Q: The target is a plasmid stabilization protein from Flavobacterium sp.: MEIIFMNSYLRALKKIKNADLILDLNKAIENVENAVTFSEILNVKKLSGFSNCYRIKVNNYRIGLVLDNNVITFVQFEHRKDIYKKFP

The starting antibody Fv, with its heavy (HC) and light (LC) chains each numbered sequentially, is: VH: EVQLVESGGGLIQPGGSLRLSCVVSGFFDSLDVFSWIRQAPGKGLEWVSVIVLLSFASYADSVKGRFTISRDSSQNTLYLQMNSLRAEDTAVYYCARPEDSYLAWGQGTLVTVSS VL: DIQMTQSPSPLSASVGDRVTITCQASQDISNDLNWYQQKPGKAPKLLIHDASSLQAGVPSRFSGSGSGTDFTFTISSLQPEDIATYYCQQDLITPVTFGGGTKVEIK

This is the structural model for those sequences.
Amino acid sequence: MEIIFMNSYLRALKKIKNADLILDLNKAIENVENAVTFSEILNVKKLSGFSNCYRIKVNNYRIGLVLDNNVITFVQFEHRKDIYKKFP
Amino acid sequence: EVQLVESGGGLIQPGGSLRLSCVVSGFFDSLDVFSWIRQAPGKGLEWVSVIVLLSFASYADSVKGRFTISRDSSQNTLYLQMNSLRAEDTAVYYCARPEDSYLAWGQGTLVTVSS
Amino acid sequence: DIQMTQSPSPLSASVGDRVTITCQASQDISNDLNWYQQKPGKAPKLLIHDASSLQAGVPSRFSGSGSGTDFTFTISSLQPEDIATYYCQQDLITPVTFGGGTKVEIK
Repeated sequence: MEIIFMNSYLRALKKIKNADLILDLNKAIENVENAVTFSEILNVKKLSGFSNCYRIKVNNYRIGLVLDNNVITFVQFEHRKDIYKKFP
Repeated sequence: EVQLVESGGGLIQPGGSLRLSCVVSGFFDSLDVFSWIRQAPGKGLEWVSVIVLLSFASYADSVKGRFTISRDSSQNTLYLQMNSLRAEDTAVYYCARPEDSYLAWGQGTLVTVSS
Repeated sequence: DIQMTQSPSPLSASVGDRVTITCQASQDISNDLNWYQQKPGKAPKLLIHDASSLQAGVPSRFSGSGSGTDFTFTISSLQPEDIATYYCQQDLITPVTFGGGTKVEIK
């Protein structure tokens, strides 16, 4: 599927220093890129109250996604306790 | 505080290949985002390619299938492999890293594609 | 991709003139817009980030305004050292994209 990154997501990546987390985040991007349909994306859940907002679980972290016209935008990345303060 | 130094530019004939390098130094966390941006003589700035984390790469339509962005194993050097070069690829090539609200730029390396 | 349309290009003005450059984005980019100055043979230099925030060490005669799709860059009193090409750049999404540039010349 086609991927767009928002600067809010890219800024969050700069703060990561854990090598295993970096590998897992890279695998999450690859999984989305290689998926033909949205249903093939692993560890994804729709957010209640929003028609096009989702999240991917990566360990104790969450990636905030928006789906529009078969294009996936990576909007935010935060710890599970903090993600809903910033996304959606 | 991040420093970016490009190299590997030169004069090449159409159809030839070059590999550009960008050495990243200073304080950085190595595994975020880097771009190649180019500027043809007397022309504006054009985004060329981006690498995100380890392996996600994206390219401008004008270079897809000919250019490849990559990192070395130490991850402090970025590469742009340029194949099947054309006259319109003549430009200064900049390596750039998005900071919080702006781009940090290298000094650029000149690629001239001419018969 | 977000297209950035910049005008005028080129621009001629006298020393002391107020210079205004506009930039229009093809979609709402909030305030995620930067202005760069580029002199011949040099890399672009950041002047203004987040539409209106002046970078440290940049003279106060430079300013920016706007949000959404329409942005303005102003030099309140043009100086000889301000001869350069100016670029707007959106920083909302990848790929980052640039206006076509405005070459400012002295009459």

A: All structures and binding outcomes here are computed, not measured.

Q: HC D32 has no steady contact, and HC V33 rests on target L10. Is HC D32E+V33M predicted to improve binding?

A: No, it makes binding far worse. No reliable bound structure emerges. Methionine may crowd L10, but the changes cannot be separated.

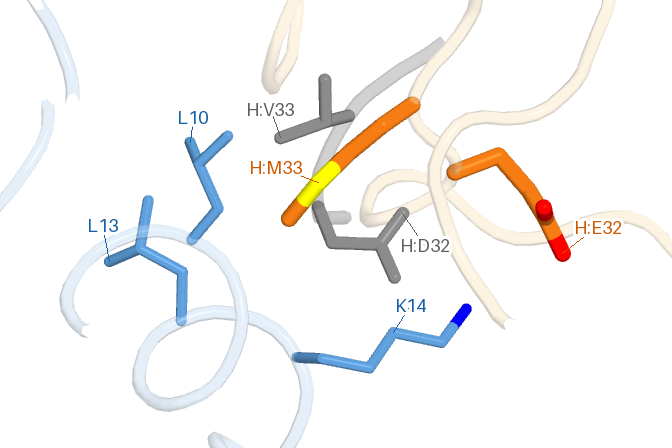
HC D32E+V33M near target L10, L13 and K14, with old side chains gray, new ones orange and target residues blue. The close-ups each come from a single predicted structure, whose polar contacts are dashed; the description keeps to bonds found in a majority of the models.

Q: HC V52 touches target F5 and L10, and HC F56 touches target I3, F5, I29 and E33. Is HC V52L+F56R expected to impair binding?

A: Yes, severely. The complex is too uncertain to read contacts from. Both changes border target F5 and may disturb that patch together.

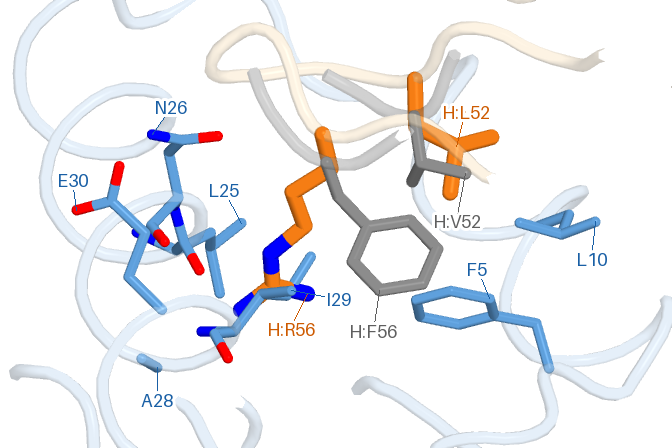
HC V52L+F56R, overlaid on the parent's pose, near target F5, L10 and I29.

Q: HC L54 lies against target I22 and N26. Would HC D32S+L54W be predicted to bind less well than the parent?

A: Yes, less well. HC S32 reaches target L13, but the tryptophan keeps only the backbone hydrogen bond to N26 and loses the packing. Its large ring may fit poorly here.

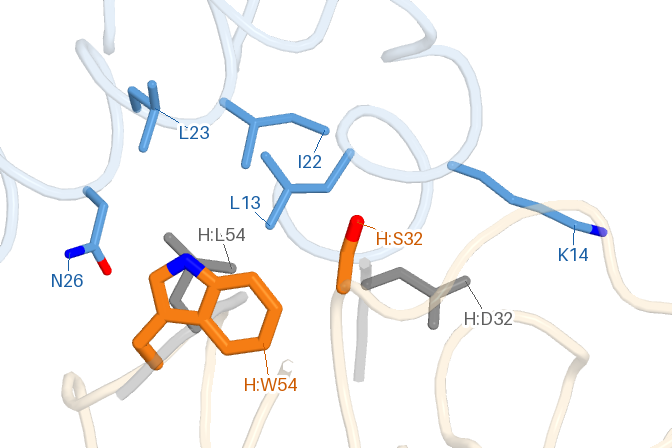
HC D32S+L54W near target L13, I22 and N26.

Q: HC F56 covers the patch around target F5, while HC P98 makes only a backbone hydrogen bond to target K14. Does HC F56R+P98L improve predicted binding?

A: Yes, and this candidate becomes the parent. HC R56 gives up target I3 but still packs on F5, I29 and E33, adding a salt bridge to E33 and a hydrogen bond to N26. HC L98 keeps the backbone bond and now lies against target N7 and R11. Either gain could be responsible, and arginine at HC 56 is evidently tolerable in this combination.

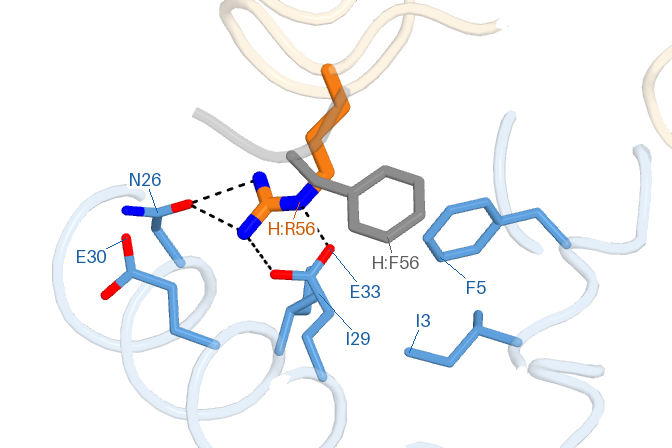
HC F56R among target F5, N26, I29 and E33.

Q: HC L98 packs against target N7 and R11. LC L92 touches target M6 and pairs backbones with N7. Does HC L98I + LC L92H impair modelled binding?

A: Yes, heavily. The histidine preserves leucine's contacts, but the isoleucine loses N7 and R11. Branching nearer the backbone probably gives it the wrong shape to reach them.

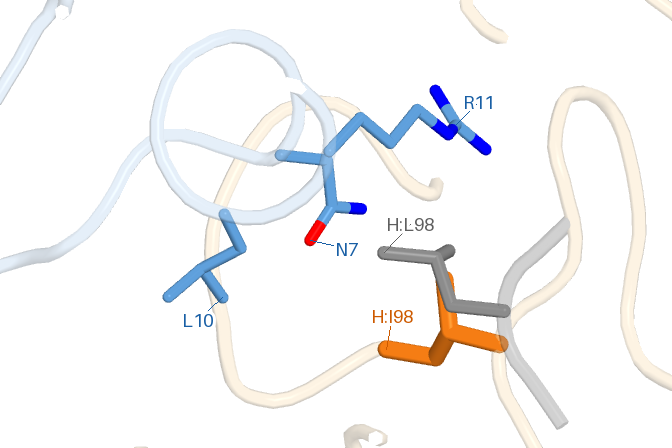
HC L98I beside target N7, L10 and R11.

Q: HC L31 touches target L13, I16 and I22. LC T94 pairs backbones with target F5, hydrogen-bonds to N7 and touches L10. Would HC L31M + LC T94L be expected to bind less well?

A: Yes, much less well. The methionine loses I16, and the leucine, having no hydroxyl, loses the N7 bond. Both losses may contribute.

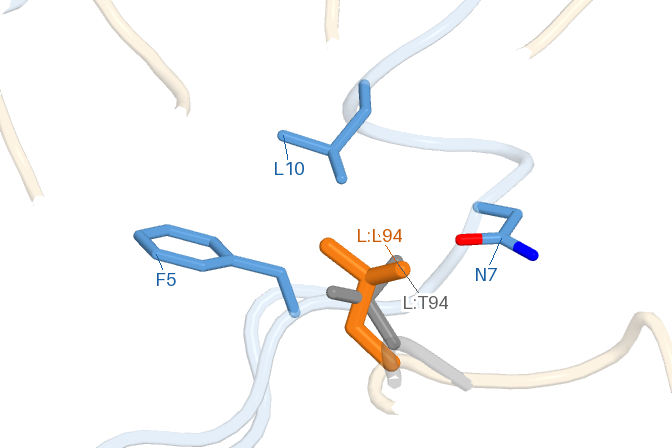
LC T94L beside target F5, N7 and L10.

Q: HC L31 sits by target L13, I16 and I22, HC L54 by N26, and LC L92 by M6 and N7. Is HC L31F+L54R + LC L92P predicted to improve binding?

A: No, it is far worse, with no dependable placement on the target. Added bulk, a new charge and a proline constraining the paired backbone are all possible causes.

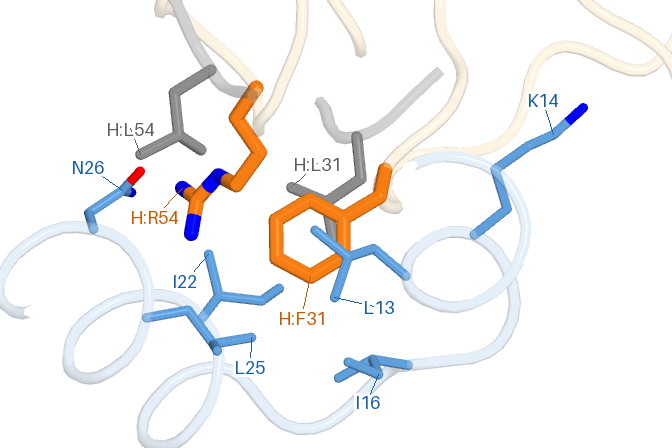
HC L31F+L54R near target L13, I16, I22 and N26.

Q: LC D91 hydrogen-bonds to target N7 and forms a salt bridge with R11, while LC V96 only grazes N7. Is LC D91R+V96L expected to impair binding?

A: Yes, badly. The arginine still bonds to N7 but puts positive charge beside R11, likely turning attraction into repulsion. The leucine finds no steady contact.

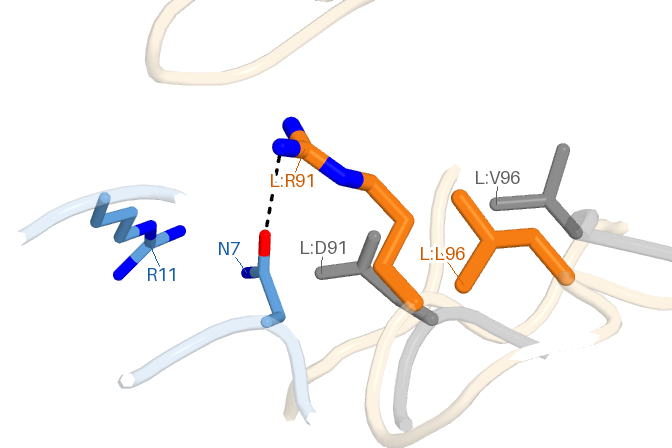
LC D91R+V96L near target N7 and R11.

Q: HC R56 engages target F5, N26, I29 and E33, and LC D91 holds N7 and R11. Would HC R56K + LC D91G bind less well in the predictions?

A: Yes, far less well. The lysine forms salt bridges with target E30 and E33 but leaves F5 and N26. The glycine keeps only a backbone bond to N7. Positive charge at HC 56 apparently cannot offset these losses.

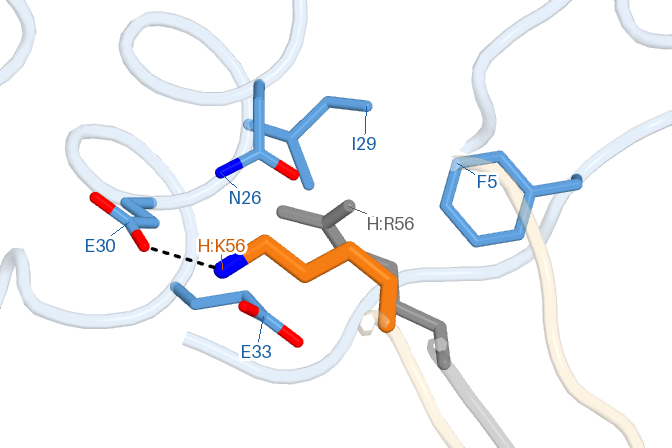
HC R56K among target F5, N26, I29, E30 and E33.

Q: HC F27 has no steady contact, HC V52 touches target F5 and L10, and LC T94 meets F5, N7 and L10. Does HC F27Y+V52I + LC T94R improve predicted binding?

A: No, it makes binding far worse, and no credible complex forms. Arginine may be too long for threonine's place, though the cause is unresolved.

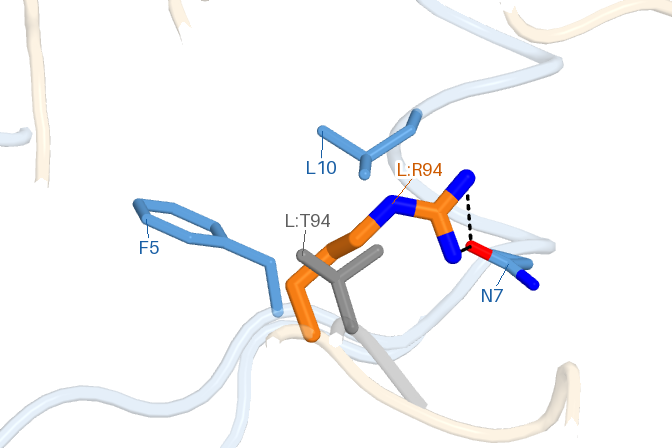
LC T94R near target F5, N7 and L10.

Q: HC L54 touches only target N26 in this parent, and LC D32 has no steady contact. Does HC L54F + LC D32K impair modelled binding?

A: No, it improves binding and becomes the parent. The phenylalanine spans target I22 and N26, while the lysine makes no lasting contact. The ring seems to suit this helix better than tryptophan did, although an indirect effect of the lysine remains possible.

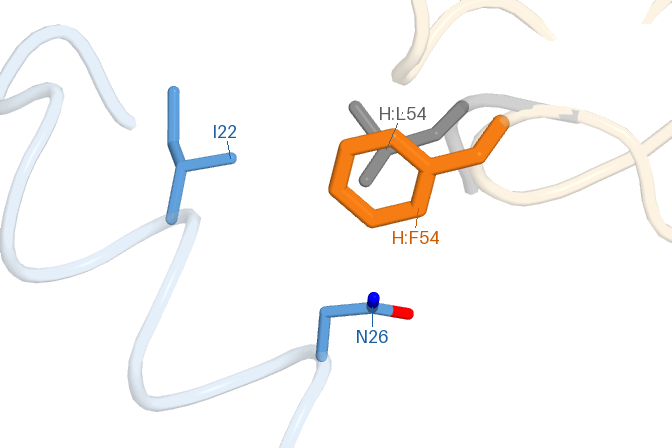
HC L54F beside target I22 and N26.

Q: LC D91 pairs with target N7 and R11, and LC I93 covers target I4 and M6. Would LC D91S+I93S be expected to bind less well?

A: Yes, less well. LC S91 loses the salt bridge and side-chain hydrogen bond, and LC S93 loses I4. LC K32 also ends up near the like-charged R11. Small, neutral serines seem to supply neither the charge nor the nonpolar cover needed.

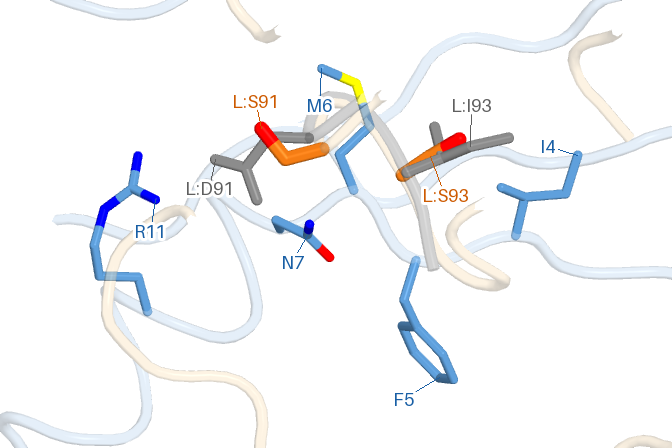
LC D91S+I93S near target I4, M6, N7 and R11.

Q: HC L53 rests on target F5, L10 and L13, and LC D91 bonds to N7 and R11. Is HC L53I + LC D91Y predicted to improve binding?

A: No, it makes binding worse. The isoleucine keeps all of leucine's partners, while the tyrosine retains just the backbone bond to N7. HC L98 also slips off N7 and R11. Losing the aspartate is again the likelier cause.

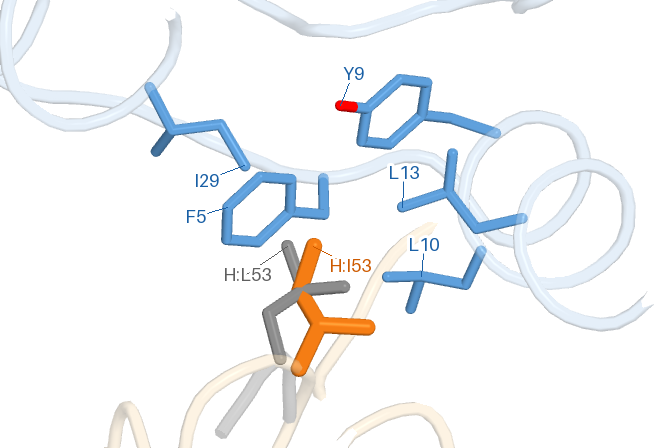
HC L53I near target F5, L10 and L13.

Q: HC R56 combines packing with bonds to target N26 and E33, and LC I93 touches I4 and M6. Is HC R56Y + LC I93V expected to impair binding?

A: No, binding is left intact, and the parent stays. The tyrosine covers target I3, F5, I29 and E33, and the valine touches I4, F5 and M6. Broader packing may make up for the lost salt bridge.

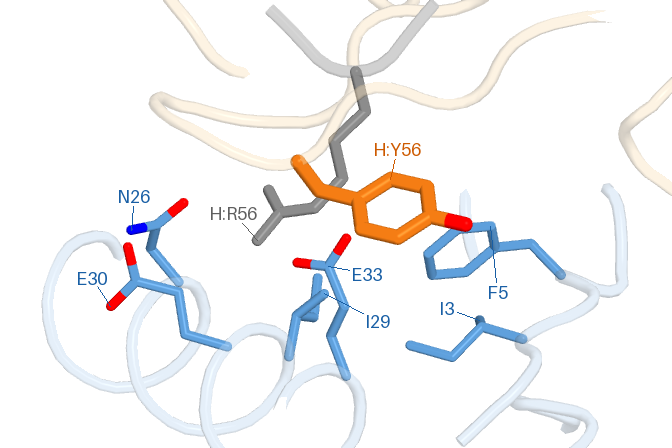
HC R56Y among target I3, F5, I29 and E33.

Q: HC S30 has no steady contact, while HC V52 and LC T94 both meet target F5 and L10. Would HC S30E+V52L + LC T94S be predicted to bind less well?

A: No, about as well, so the parent stays. The glutamate remains out of contact. The leucine and serine both lose L10, but HC L98 picks it up, and the serine keeps threonine's hydrogen bonds to F5 and N7, which may explain the tolerance. Leucine at HC 52 is therefore not always harmful.

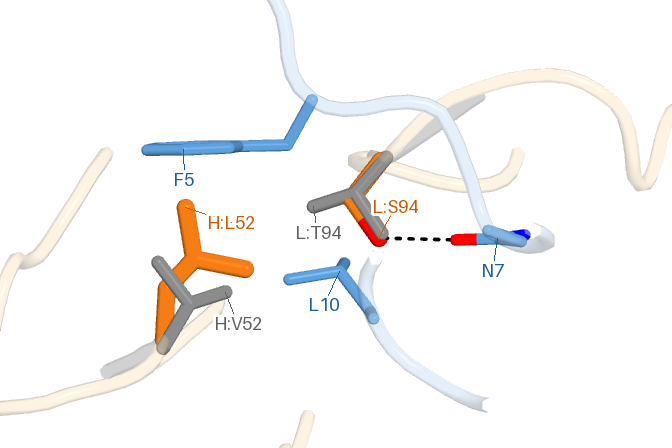
HC V52L + LC T94S near target F5, N7 and L10.

Q: HC L53 touches target F5, L10 and L13, HC S58 has no steady contact, and HC Y102 brushes target R11. Does HC L53P+S58R+Y102G improve predicted binding?

A: Yes, and this becomes the parent. The proline touches only L13, but neighbouring HC F54 spreads onto target L25 and I29. HC R58 hydrogen-bonds to the backbone of target I3, and the glycine remains marginal. HC R56 loses F5 and N26. The proline may reshape the loop favorably, but no single change can be credited.

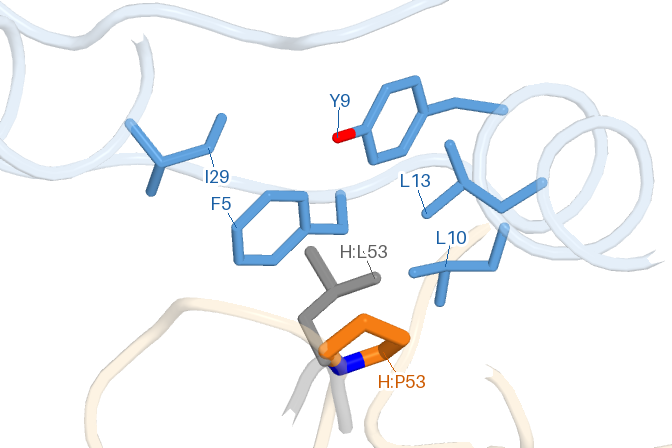
HC L53P near target F5, L10, L13 and I29.

Q: LC L92 meets target M6 and N7, and LC T94 meets F5, N7 and L10. Does LC L92Y+T94S impair modelled binding?

A: No, binding is essentially unchanged, and the parent stays. The tyrosine keeps leucine's contacts. The serine loses N7 and L10 but still pairs with the F5 backbone. The surviving backbone bonds may be enough here.

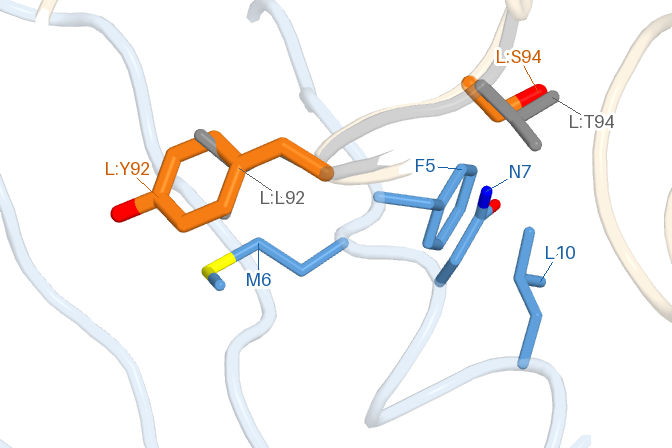
LC L92Y+T94S beside target F5, M6, N7 and L10.

Q: HC V52 packs against target F5 and L10, and LC L92 against M6. Would HC V52S + LC L92E be expected to bind less well?

A: Yes, less well. The serine loses L10, and HC R58 loses its bond to target I3. The glutamate keeps leucine's contacts but places charge against M6. Polar groups on these nonpolar surfaces are a plausible cost.

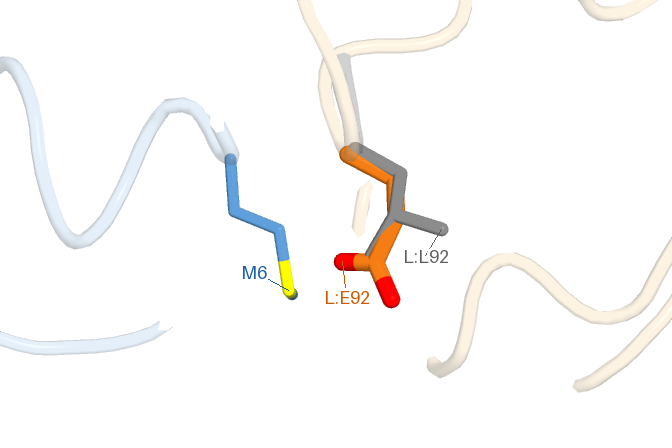
LC L92E beside target M6.

Q: Which design comes out best?

A: The one carrying HC L53P+L54F+F56R+S58R+P98L+Y102G + LC D32K. It has a confidently modelled interface and far better predicted binding than the start: VH: EVQLVESGGGLIQPGGSLRLSCVVSGFFDSLDVFSWIRQAPGKGLEWVSVIVPFSRARYADSVKGRFTISRDSSQNTLYLQMNSLRAEDTAVYYCARLEDSGLAWGQGTLVTVSS VL: DIQMTQSPSPLSASVGDRVTITCQASQDISNKLNWYQQKPGKAPKLLIHDASSLQAGVPSRFSGSGSGTDFTFTISSLQPEDIATYYCQQDLITPVTFGGGTKVEIK

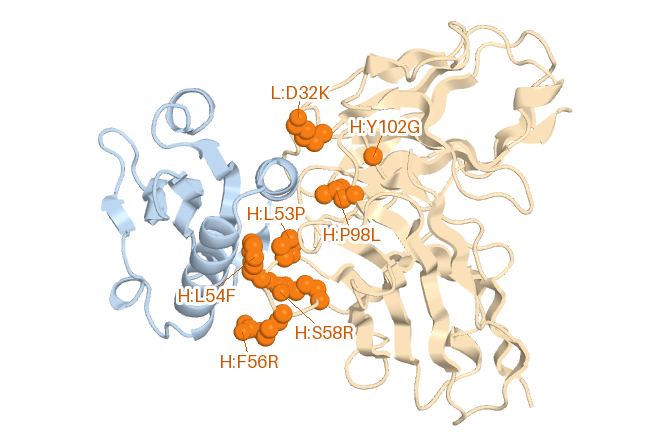
The whole final complex, with the target pale blue, the binder pale orange and changed side chains as orange spheres.

Q: What does this target want from a binder?

A: The predictions favor nonpolar cover of its helices: HC L31 on I16 and I22, HC V33 and V52 on L10, HC P53 on L13, HC F54 across I22, L25, N26 and I29, and HC L98 against N7, L10 and R11. Beside target E33, HC 56 takes arginine or tyrosine, and HC R58 reaches the I3 backbone.

Along target I4 to N7, they favor backbone pairing from LC 92 and 94, with leucine or tyrosine at 92, isoleucine or valine at 93, and threonine or serine at 94. LC D91 supplies the negative charge for target R11, and every candidate replacing it fares worse.

Since changes always come in groups, individual blame is inferred. The predictions argue against losing that aspartate, bulky residues at LC 94, isoleucine at HC 98, tryptophan at HC 54, and polar substitutes where the binder covers target I4, M6 and L10.